The target is the CENP-V/GFA domain-containing protein from Vibrio, and the binder is a nanobody. Residues in both are numbered sequentially along the chains shown, not by an antibody scheme.

Target sequence: MANTGKCLCGNVSLTVESVTGEVLACHCQSCRRWASGAFMPFNAGESIALDGVDSIKIHQSSDHGERAFCSNCGSSLYFFYKPDSTYMVSTGLFEDTSSFSLTKQIFTEEKPSFYELS
Starting nanobody: DVQLVESGGGLVNPGGSLRLSCAASGRTISDDNVGWFRQAPGKEREFVVAINGGGRTLDAVSLEGRFTISRDNAKNTVYLQINSLRPEDTAVYYCASVTLSKRAIIIGRAKYEYWGQGTLVTVSS

Modelled complex:
């Protein structure tokens, strides 16, 4: 349960081996177009388990990355970074966020000035 | 003594097709997640396609649907049909299996427990 997240409509469940507490915020334009803010995943490593695959759509958003989302409700699921074979899983899928801590921000040079993260 | 044995690799011309087989012994894989992976020279082993025990599949989007997985439980065997072959498909192809959940599809290489030795596919340039 604690290592399983669900999309907004519940059609997709995503299970990771462990939920690391280290959350990254990405401010690049692609992430902001996708998330309407920083995309804030955690590193789930090189393997994940997916239930509800009929409701999963994957978009190759660059040569290096794939973005998966629920085709019914639009929830972001993960960004797959091809060079490292790493699944960066959306923290928003998880109800229990008590172990999450924002530890890193990237592409801060692309962050618009209207918001700040501490 | 669990073994997965891939076969069916070889040299093909661009635009051709191949069917790879993954025969299992020492355990029944009918309820397993079975995945195909490939490793080109100098590159990391990458995910191609997987099938769960319920017959649901998920493939790598970059492969444009050219790779189809299927399962024959009577023969304890999984297949990979590769169509419209391109030189960049040249790689050693591996099958792998894991028993975690009948409903979930396991993607990525880290959770797979049993691996075959691989079969080489070479697409002439």

Everything here about structure and binding is computed rather than measured, so real experiments could tell a different story.

Our first candidate carries L58->N/R109->A, one mutation in CDR2 and one in CDR3. In silico, the L58->N/R109->A variant's affinity declined sharply relative to the starting design. Before the change, the binder's L58 rests against the target's I58, a greasy pairing, while R109 forms a salt bridge with the target's E46 and a backbone-to-backbone hydrogen bond with it. Afterwards the model can't place the pair reliably, so there are no new contacts to read. A plausible reason is that asparagine is a polar partner for I58 and alanine has no charge to offer E46. The two changes came together, so we can't divide the blame. The starting design stands.

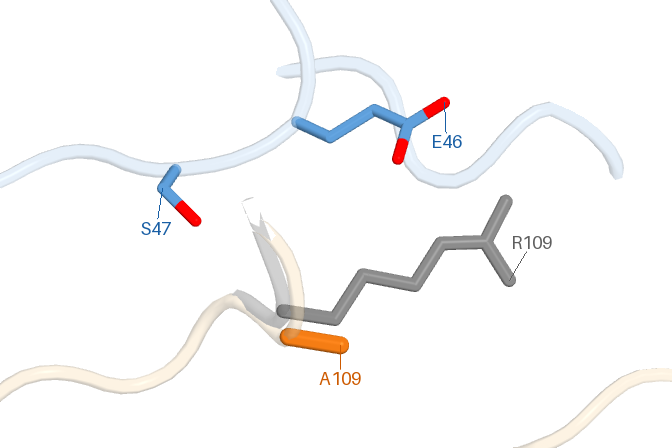
The R109->A mutation, with the old side chain in gray, the new one in orange and the target's E46 and S47 in blue. Each close-up shows one of several predicted models, with close polar atoms joined by dashes; the description keeps to bonds found in a majority of the models.

Next is I105->Y/I107->T, both in CDR3. For the binder carrying I105->Y/I107->T, the predicted association with the target is strongly disfavored relative to the best design so far, still the starting one. I105 lies against the target's V53 and shares a backbone hydrogen bond with L50. I107 is busier: it nestles among I48, L50, Y78 and Y87, and its backbone bonds to S47 and I48. With the mutations, neither residue has a dependable position. Threonine is smaller and more polar than isoleucine, which probably suits that greasy surface poorly, though tyrosine at 105 may matter just as much. Neither mutation is kept.

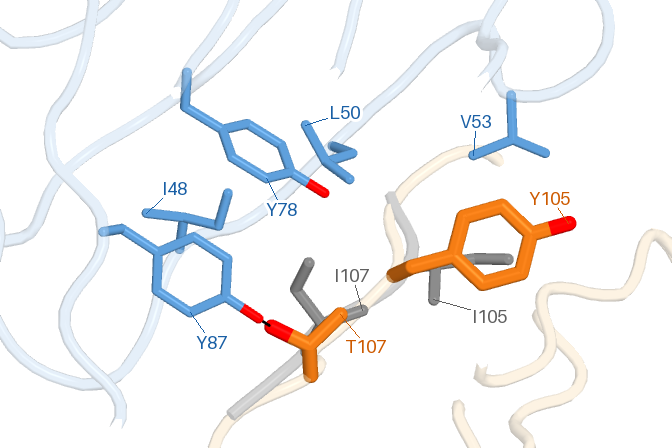
I105->Y and I107->T, drawn with the target's I48, L50, V53, Y78 and Y87.

Now G108->S/A110->K, a little further along the same loop. Bottom line on G108->S/A110->K: much poorer predicted binding. In the best design so far, G108 gives a backbone hydrogen bond to the target's S47, and A110 sits against E46. The mutated loop has no trustworthy placement. Lysine's charge is opposite to that of E46, so charge alone doesn't explain the result. Serine does add a side chain where glycine has none, and that may be the trouble, but this pair can't tell us. Both positions go back.

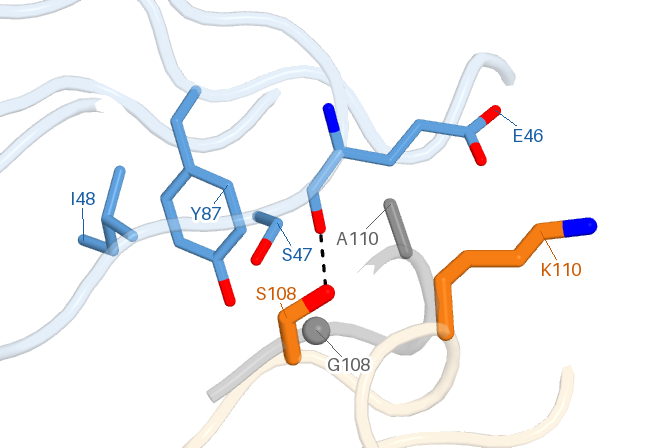
G108->S and A110->K, drawn with the target's E46, S47, I48 and Y87.

The next candidate has A104->T/K111->L, near the two ends of the CDR3 stretch that meets the target. Adding A104->T/K111->L to the binder should make binding tighter. A104 only grazes the target; T104 rests on A49 and hydrogen-bonds to D51. K111 already lies on S47 and bonds to it through its backbone; L111 keeps both and also covers part of E17. There is a cost, since the neighboring R103 lets go of its salt bridge with D51. My inference is that threonine's hydroxyl gives D51 a replacement partner. We can't say which mutation helps more, but both carry forward.

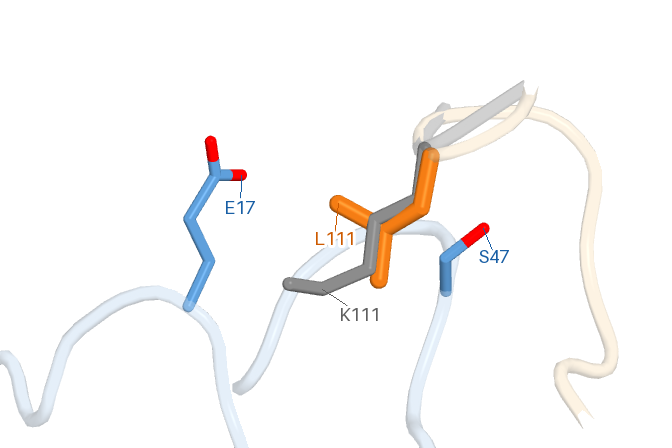
K111->L, drawn with the target's E17 and S47.

On top of those two comes T57->R/L111->F, joining CDR2 and CDR3. In this model, T57->R/L111->F renders the binder far less sticky toward the target. At 57, threonine and arginine alike make only light contact with the target's V53. At 111, phenylalanine still covers E17 and S47 and reaches I48 too, but the backbone bond to S47 is gone. Elsewhere T104 loses D51, I107 loses its bond to S47 and G108 loses one to Y87, even as R103 regains its salt bridge with D51. Perhaps the bulkier ring disturbs the loop around it, though arginine at 57 is not cleared. The best design so far keeps T57 and L111.

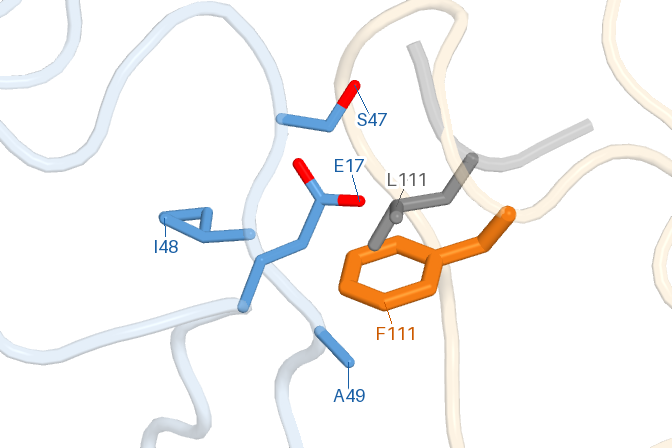
L111->F, drawn with the target's E17, S47, I48 and A49.

Here is a gentler-looking pair, L58->V/I107->V. It is through L58->V/I107->V that the binder is modified, and its predicted affinity for the target falls. L58 touches the target's V53 and I58; V58 holds on to V53 only. V107 keeps its backbone bonds and its contacts with I48, L50 and Y87, but no longer reaches Y78. L111 also drops its backbone bond to S47. Valine is smaller than either leucine or isoleucine, so a loss of greasy contact is a reasonable reading. Which position matters more stays open, and both revert.

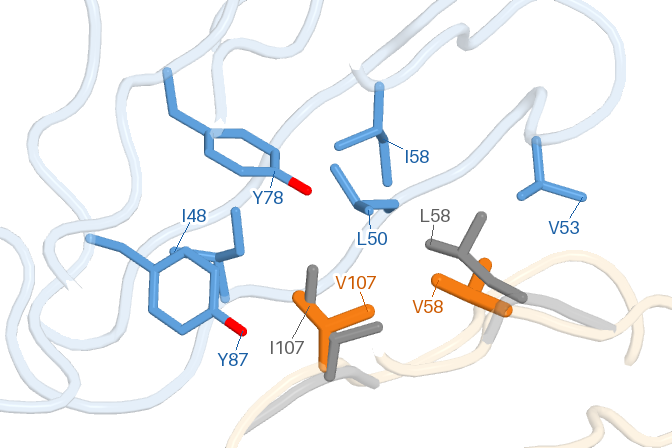
L58->V and I107->V, drawn with the target's I48, L50, V53, I58, Y78 and Y87.

A single mutation now, I105->L. In silico, the I105->L variant's affinity was on par with the best design so far. The contacts agree: leucine, like isoleucine, rests on the target's V53 and keeps the backbone hydrogen bond with L50. The two side chains are equally greasy and made of the same number of atoms, which likely explains the tie. A tie doesn't replace the best design so far, so I105 stays.

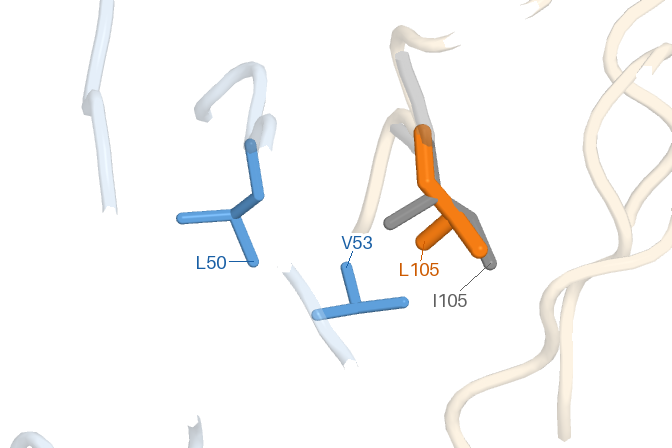
I105->L, drawn with the target's L50 and V53.

Position 105 changes again in I105->M/A110->S. For the binder carrying I105->M/A110->S, the predicted association with the target is disfavored relative to the best design so far. Methionine keeps both of isoleucine's contacts, with V53 and with L50. At 110, alanine's contact with E46 disappears, while serine keeps the backbone bond to S47 and adds a side-chain one. V61, in the framework, also gains Q60. On paper that is close to an even trade, so the contacts don't really explain the decline. Both mutations are dropped.

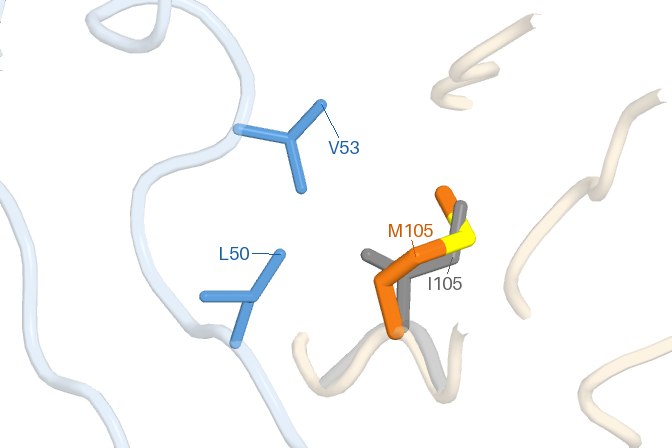
I105->M, drawn with the target's L50 and V53.

Next door is I106->V, on its own. Bottom line on I106->V: improved predicted binding. The contacts wouldn't have told you so. I106 rests on the target's A49, whereas the smaller V106 merely skims S47, I48 and A49. L111 picks up I48, and R109 gives up a backbone bond to S47. Perhaps a slimmer side chain lets the loop settle better, but that is a guess. Since the mutation came alone, the gain is its own, and V106 joins T104 and L111 in the best design so far.

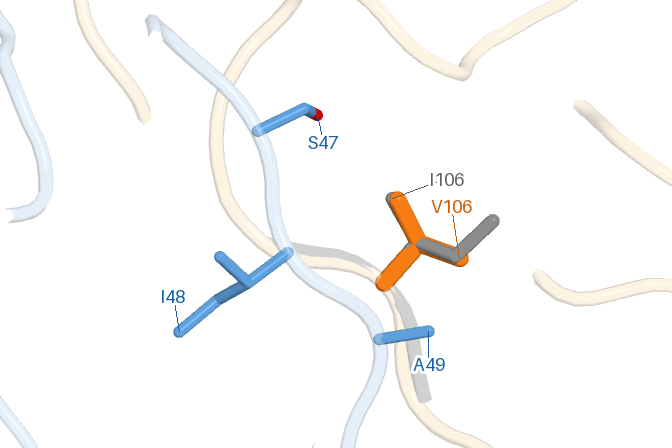
I106->V, drawn with the target's S47, I48 and A49.

With V106 in place, I105->L comes around again. Adding I105->L to the binder should make binding no different. As before, leucine keeps V53 and the backbone bond with L50. This time R56 also settles against the target's D54, and R109 regains its backbone bond to S47, yet the prediction doesn't move. Swapping one greasy side chain for another of equal size seems neutral in this background too. I105 remains for now.

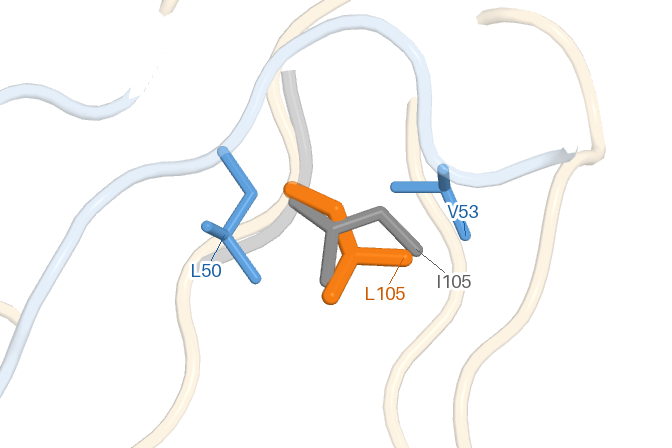
I105->L in the updated background, drawn with the target's L50 and V53.

The following candidate is I107->A/A110->L, shrinking one side chain and enlarging another. In this model, I107->A/A110->L renders the binder far less sticky toward the target. A107 keeps only the backbone bond with I48; the contacts with I48, L50, Y78 and Y87 all vanish, as does the bond to S47. L110 still sits on E46 and gains a backbone bond to S47. The whole binder shifts, and L58, V61 and R109 each lose a contact. Alanine is probably too small to fill isoleucine's role, though leucine at 110 may contribute. I107 and A110 are restored.

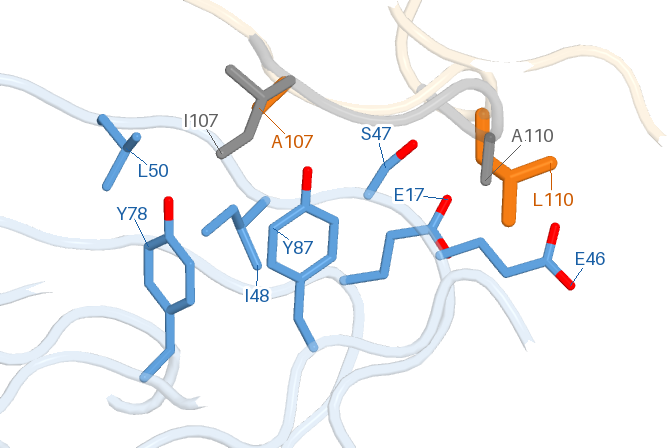
I107->A and A110->L, drawn with the target's E17, E46, S47, I48, L50, Y78 and Y87.

Now R103->K/L111->F, which brings phenylalanine back to 111 with a different companion. It is through R103->K/L111->F that the binder is modified, and its predicted affinity for the target falls steeply. R103 holds a salt bridge with the target's D51; K103, though still positively charged, just brushes that area. F111 covers everything L111 did and adds A49, but again without the backbone bond to S47. I107 loses its own bond to S47, and T104 lifts off A49. More ring contact evidently doesn't make up for what goes missing, whichever mutation is responsible. R103 and L111 stay.

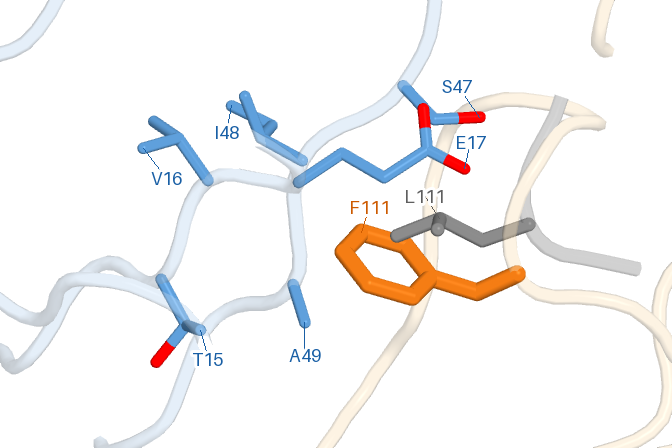
L111->F, drawn with the target's T15, V16, E17, S47, I48 and A49.

Position 103 gets a test of its own with R103->S. In silico, the R103->S variant's affinity was on par with the best design so far. The salt bridge goes, but S103 hydrogen-bonds to the same D51. T104 adds a backbone bond to D51, and R56 settles against D54. It seems that D51 can be satisfied by a polar partner without a full charge. With no predicted gain, R103 is retained.

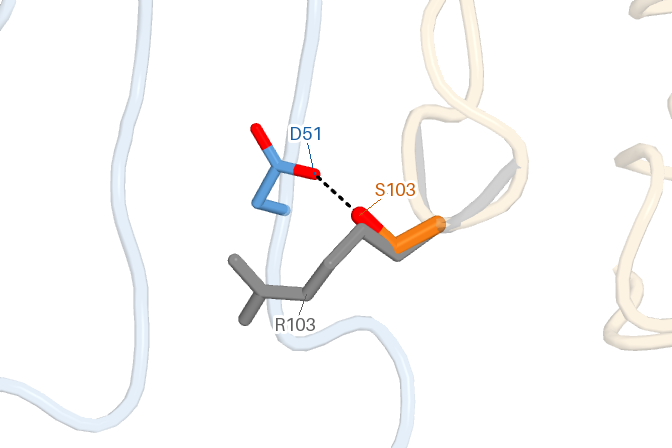
R103->S, drawn with the target's D51.

Next, two aromatic rings enter CDR3 through I105->F/L111->Y. For the binder carrying I105->F/L111->Y, the predicted association with the target is strongly disfavored relative to the best design so far. The starting point is I105 on V53 and L111 across E17, S47 and I48, each with a backbone bond as well. After the change, the model gives no placement worth interpreting. Large, flat rings may simply be a poor substitute for compact aliphatic side chains here, but we can't separate the two. Both are discarded.

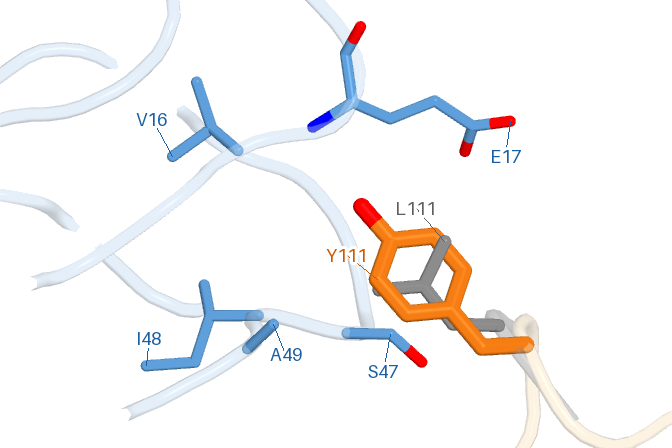
L111->Y, drawn with the target's V16, E17, S47, I48 and A49.

Serine returns at 108, this time alone: G108->S. Bottom line on G108->S: much poorer predicted binding. In the best design so far, G108's backbone bonds to both S47 and Y87 of the target. With serine, the loop's position can't be trusted. Serine is among the smallest side chains, so the likely lesson is that there is little tolerance for any side chain at this point. And because nothing else changed, the loss belongs to this mutation. Glycine stays.

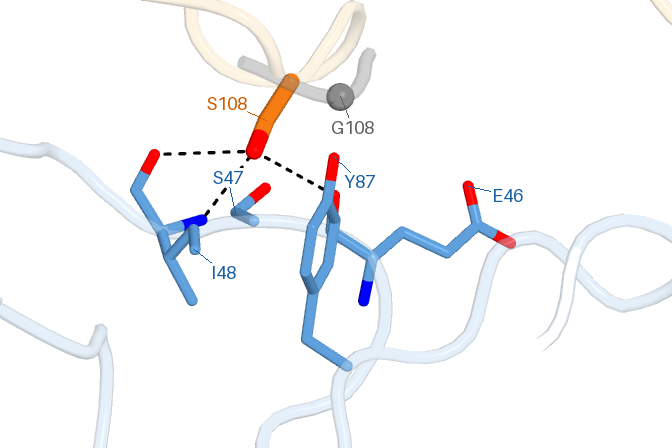
G108->S, drawn with the target's E46, S47, I48 and Y87.

Phenylalanine is back at 105 in I105->F/L111->R. Adding I105->F/L111->R to the binder should make binding much weaker. Once more, the model finds no dependable home for either residue, so the contacts of I105 and L111 have no readable successors. Arginine's charge is opposite to that of the nearby E17, so charge alone doesn't account for the drop. Phenylalanine at 105 is a fair suspect, having now appeared in two such pairs, but it has never been isolated. Neither mutation is carried on.

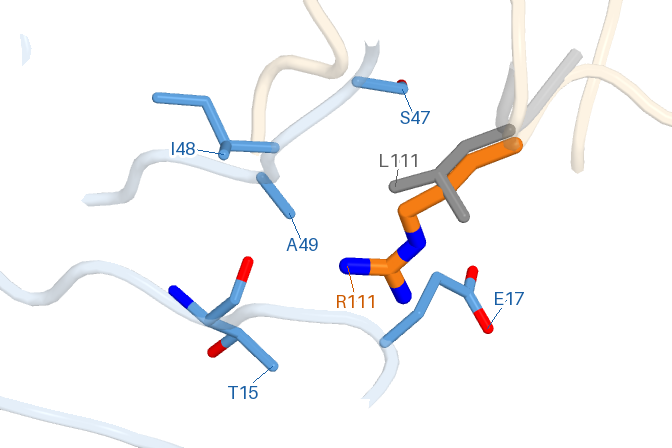
L111->R, drawn with the target's T15, E17, S47, I48 and A49.

Now a familiar mutation gets a new partner in CDR1: N33->S/I105->L. In this model, N33->S/I105->L renders the binder stickier toward the target. Position 33 has no steady contact with the target either before or after. L105 does just what I105 did, while R56 gains D54 and V106 now rests on A49. Leucine at 105 was neutral twice by itself, so the gain points to serine at 33, or to the two together. An indirect effect is possible, but the contacts don't show one. Both mutations enter the best design so far.

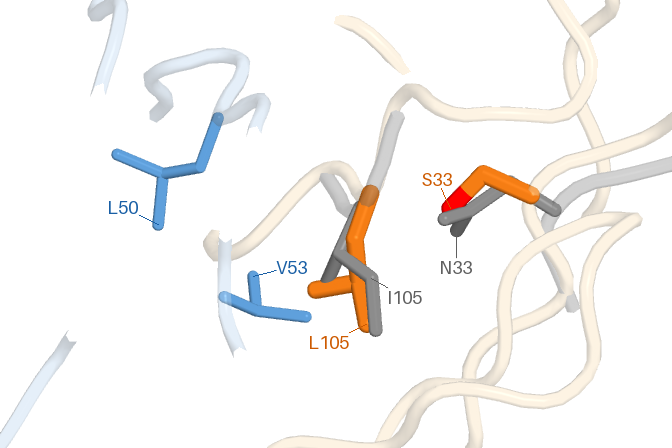
N33->S and I105->L, drawn with the target's L50 and V53.

Then comes R56->Y/V106->Y, a tyrosine in CDR2 and another in CDR3. It is through R56->Y/V106->Y that the binder is modified, and its predicted affinity for the target falls steeply. R56 lies on V53 and D54 and forms a salt bridge with D54; V106 sits on A49. Neither tyrosine can be placed with any assurance. Tyrosine can't supply arginine's positive charge to D54, and it is far bulkier than valine, so either change could be at fault. R56 and V106 remain.

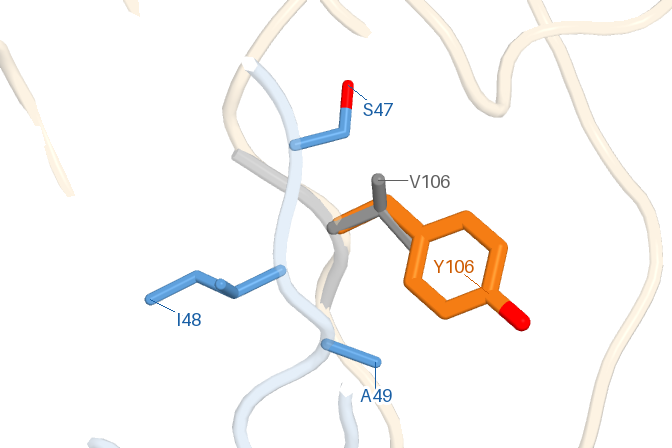
V106->Y, drawn with the target's S47, I48 and A49.

That leaves the previous candidate as the overall best. It carries N33->S, A104->T, I105->L, I106->V and K111->L, and is predicted to bind far better than the starting design.

Final nanobody: DVQLVESGGGLVNPGGSLRLSCAASGRTISDDSVGWFRQAPGKEREFVVAINGGGRTLDAVSLEGRFTISRDNAKNTVYLQINSLRPEDTAVYYCASVTLSKRTLVIGRALYEYWGQGTLVTVSS

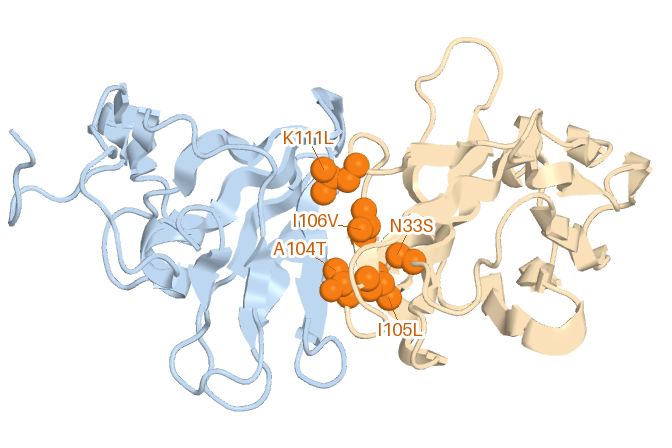
The whole final complex, with the target in pale blue, the binder in pale orange and the side chains that differ from the start as orange spheres.

So what does this target want from a binder? The predictions favor a CDR3 that lies along the target's 46 to 51 stretch, with compact, greasy side chains at its core. Isoleucine at 107 is the centerpiece, reaching I48, L50, Y78 and Y87; threonine, valine and alanine all lost ground there, though always alongside another mutation. At 105, isoleucine and leucine look interchangeable, while aromatics appeared only in losing pairs. At 106, valine beats isoleucine. At 111, leucine is the best seen, and phenylalanine, tyrosine and arginine each fell short in company. Glycine at 108 is the firmest rule, since serine alone was enough to undo the predicted binding.

Around that core, the target's acidic residues call for polar or positive partners: arginine at 56 for D54, arginine at 109 for E46, and arginine or serine at 103, with threonine at 104, for D51. Leucine at 58 suits I58, and alanine at 110 has yet to be bettered, though the evidence at 56, 58, 109 and 110 comes only from paired changes. What the predictions advise against is bulk in the middle of CDR3, any side chain at 108, and trimming the greasy contacts at 107.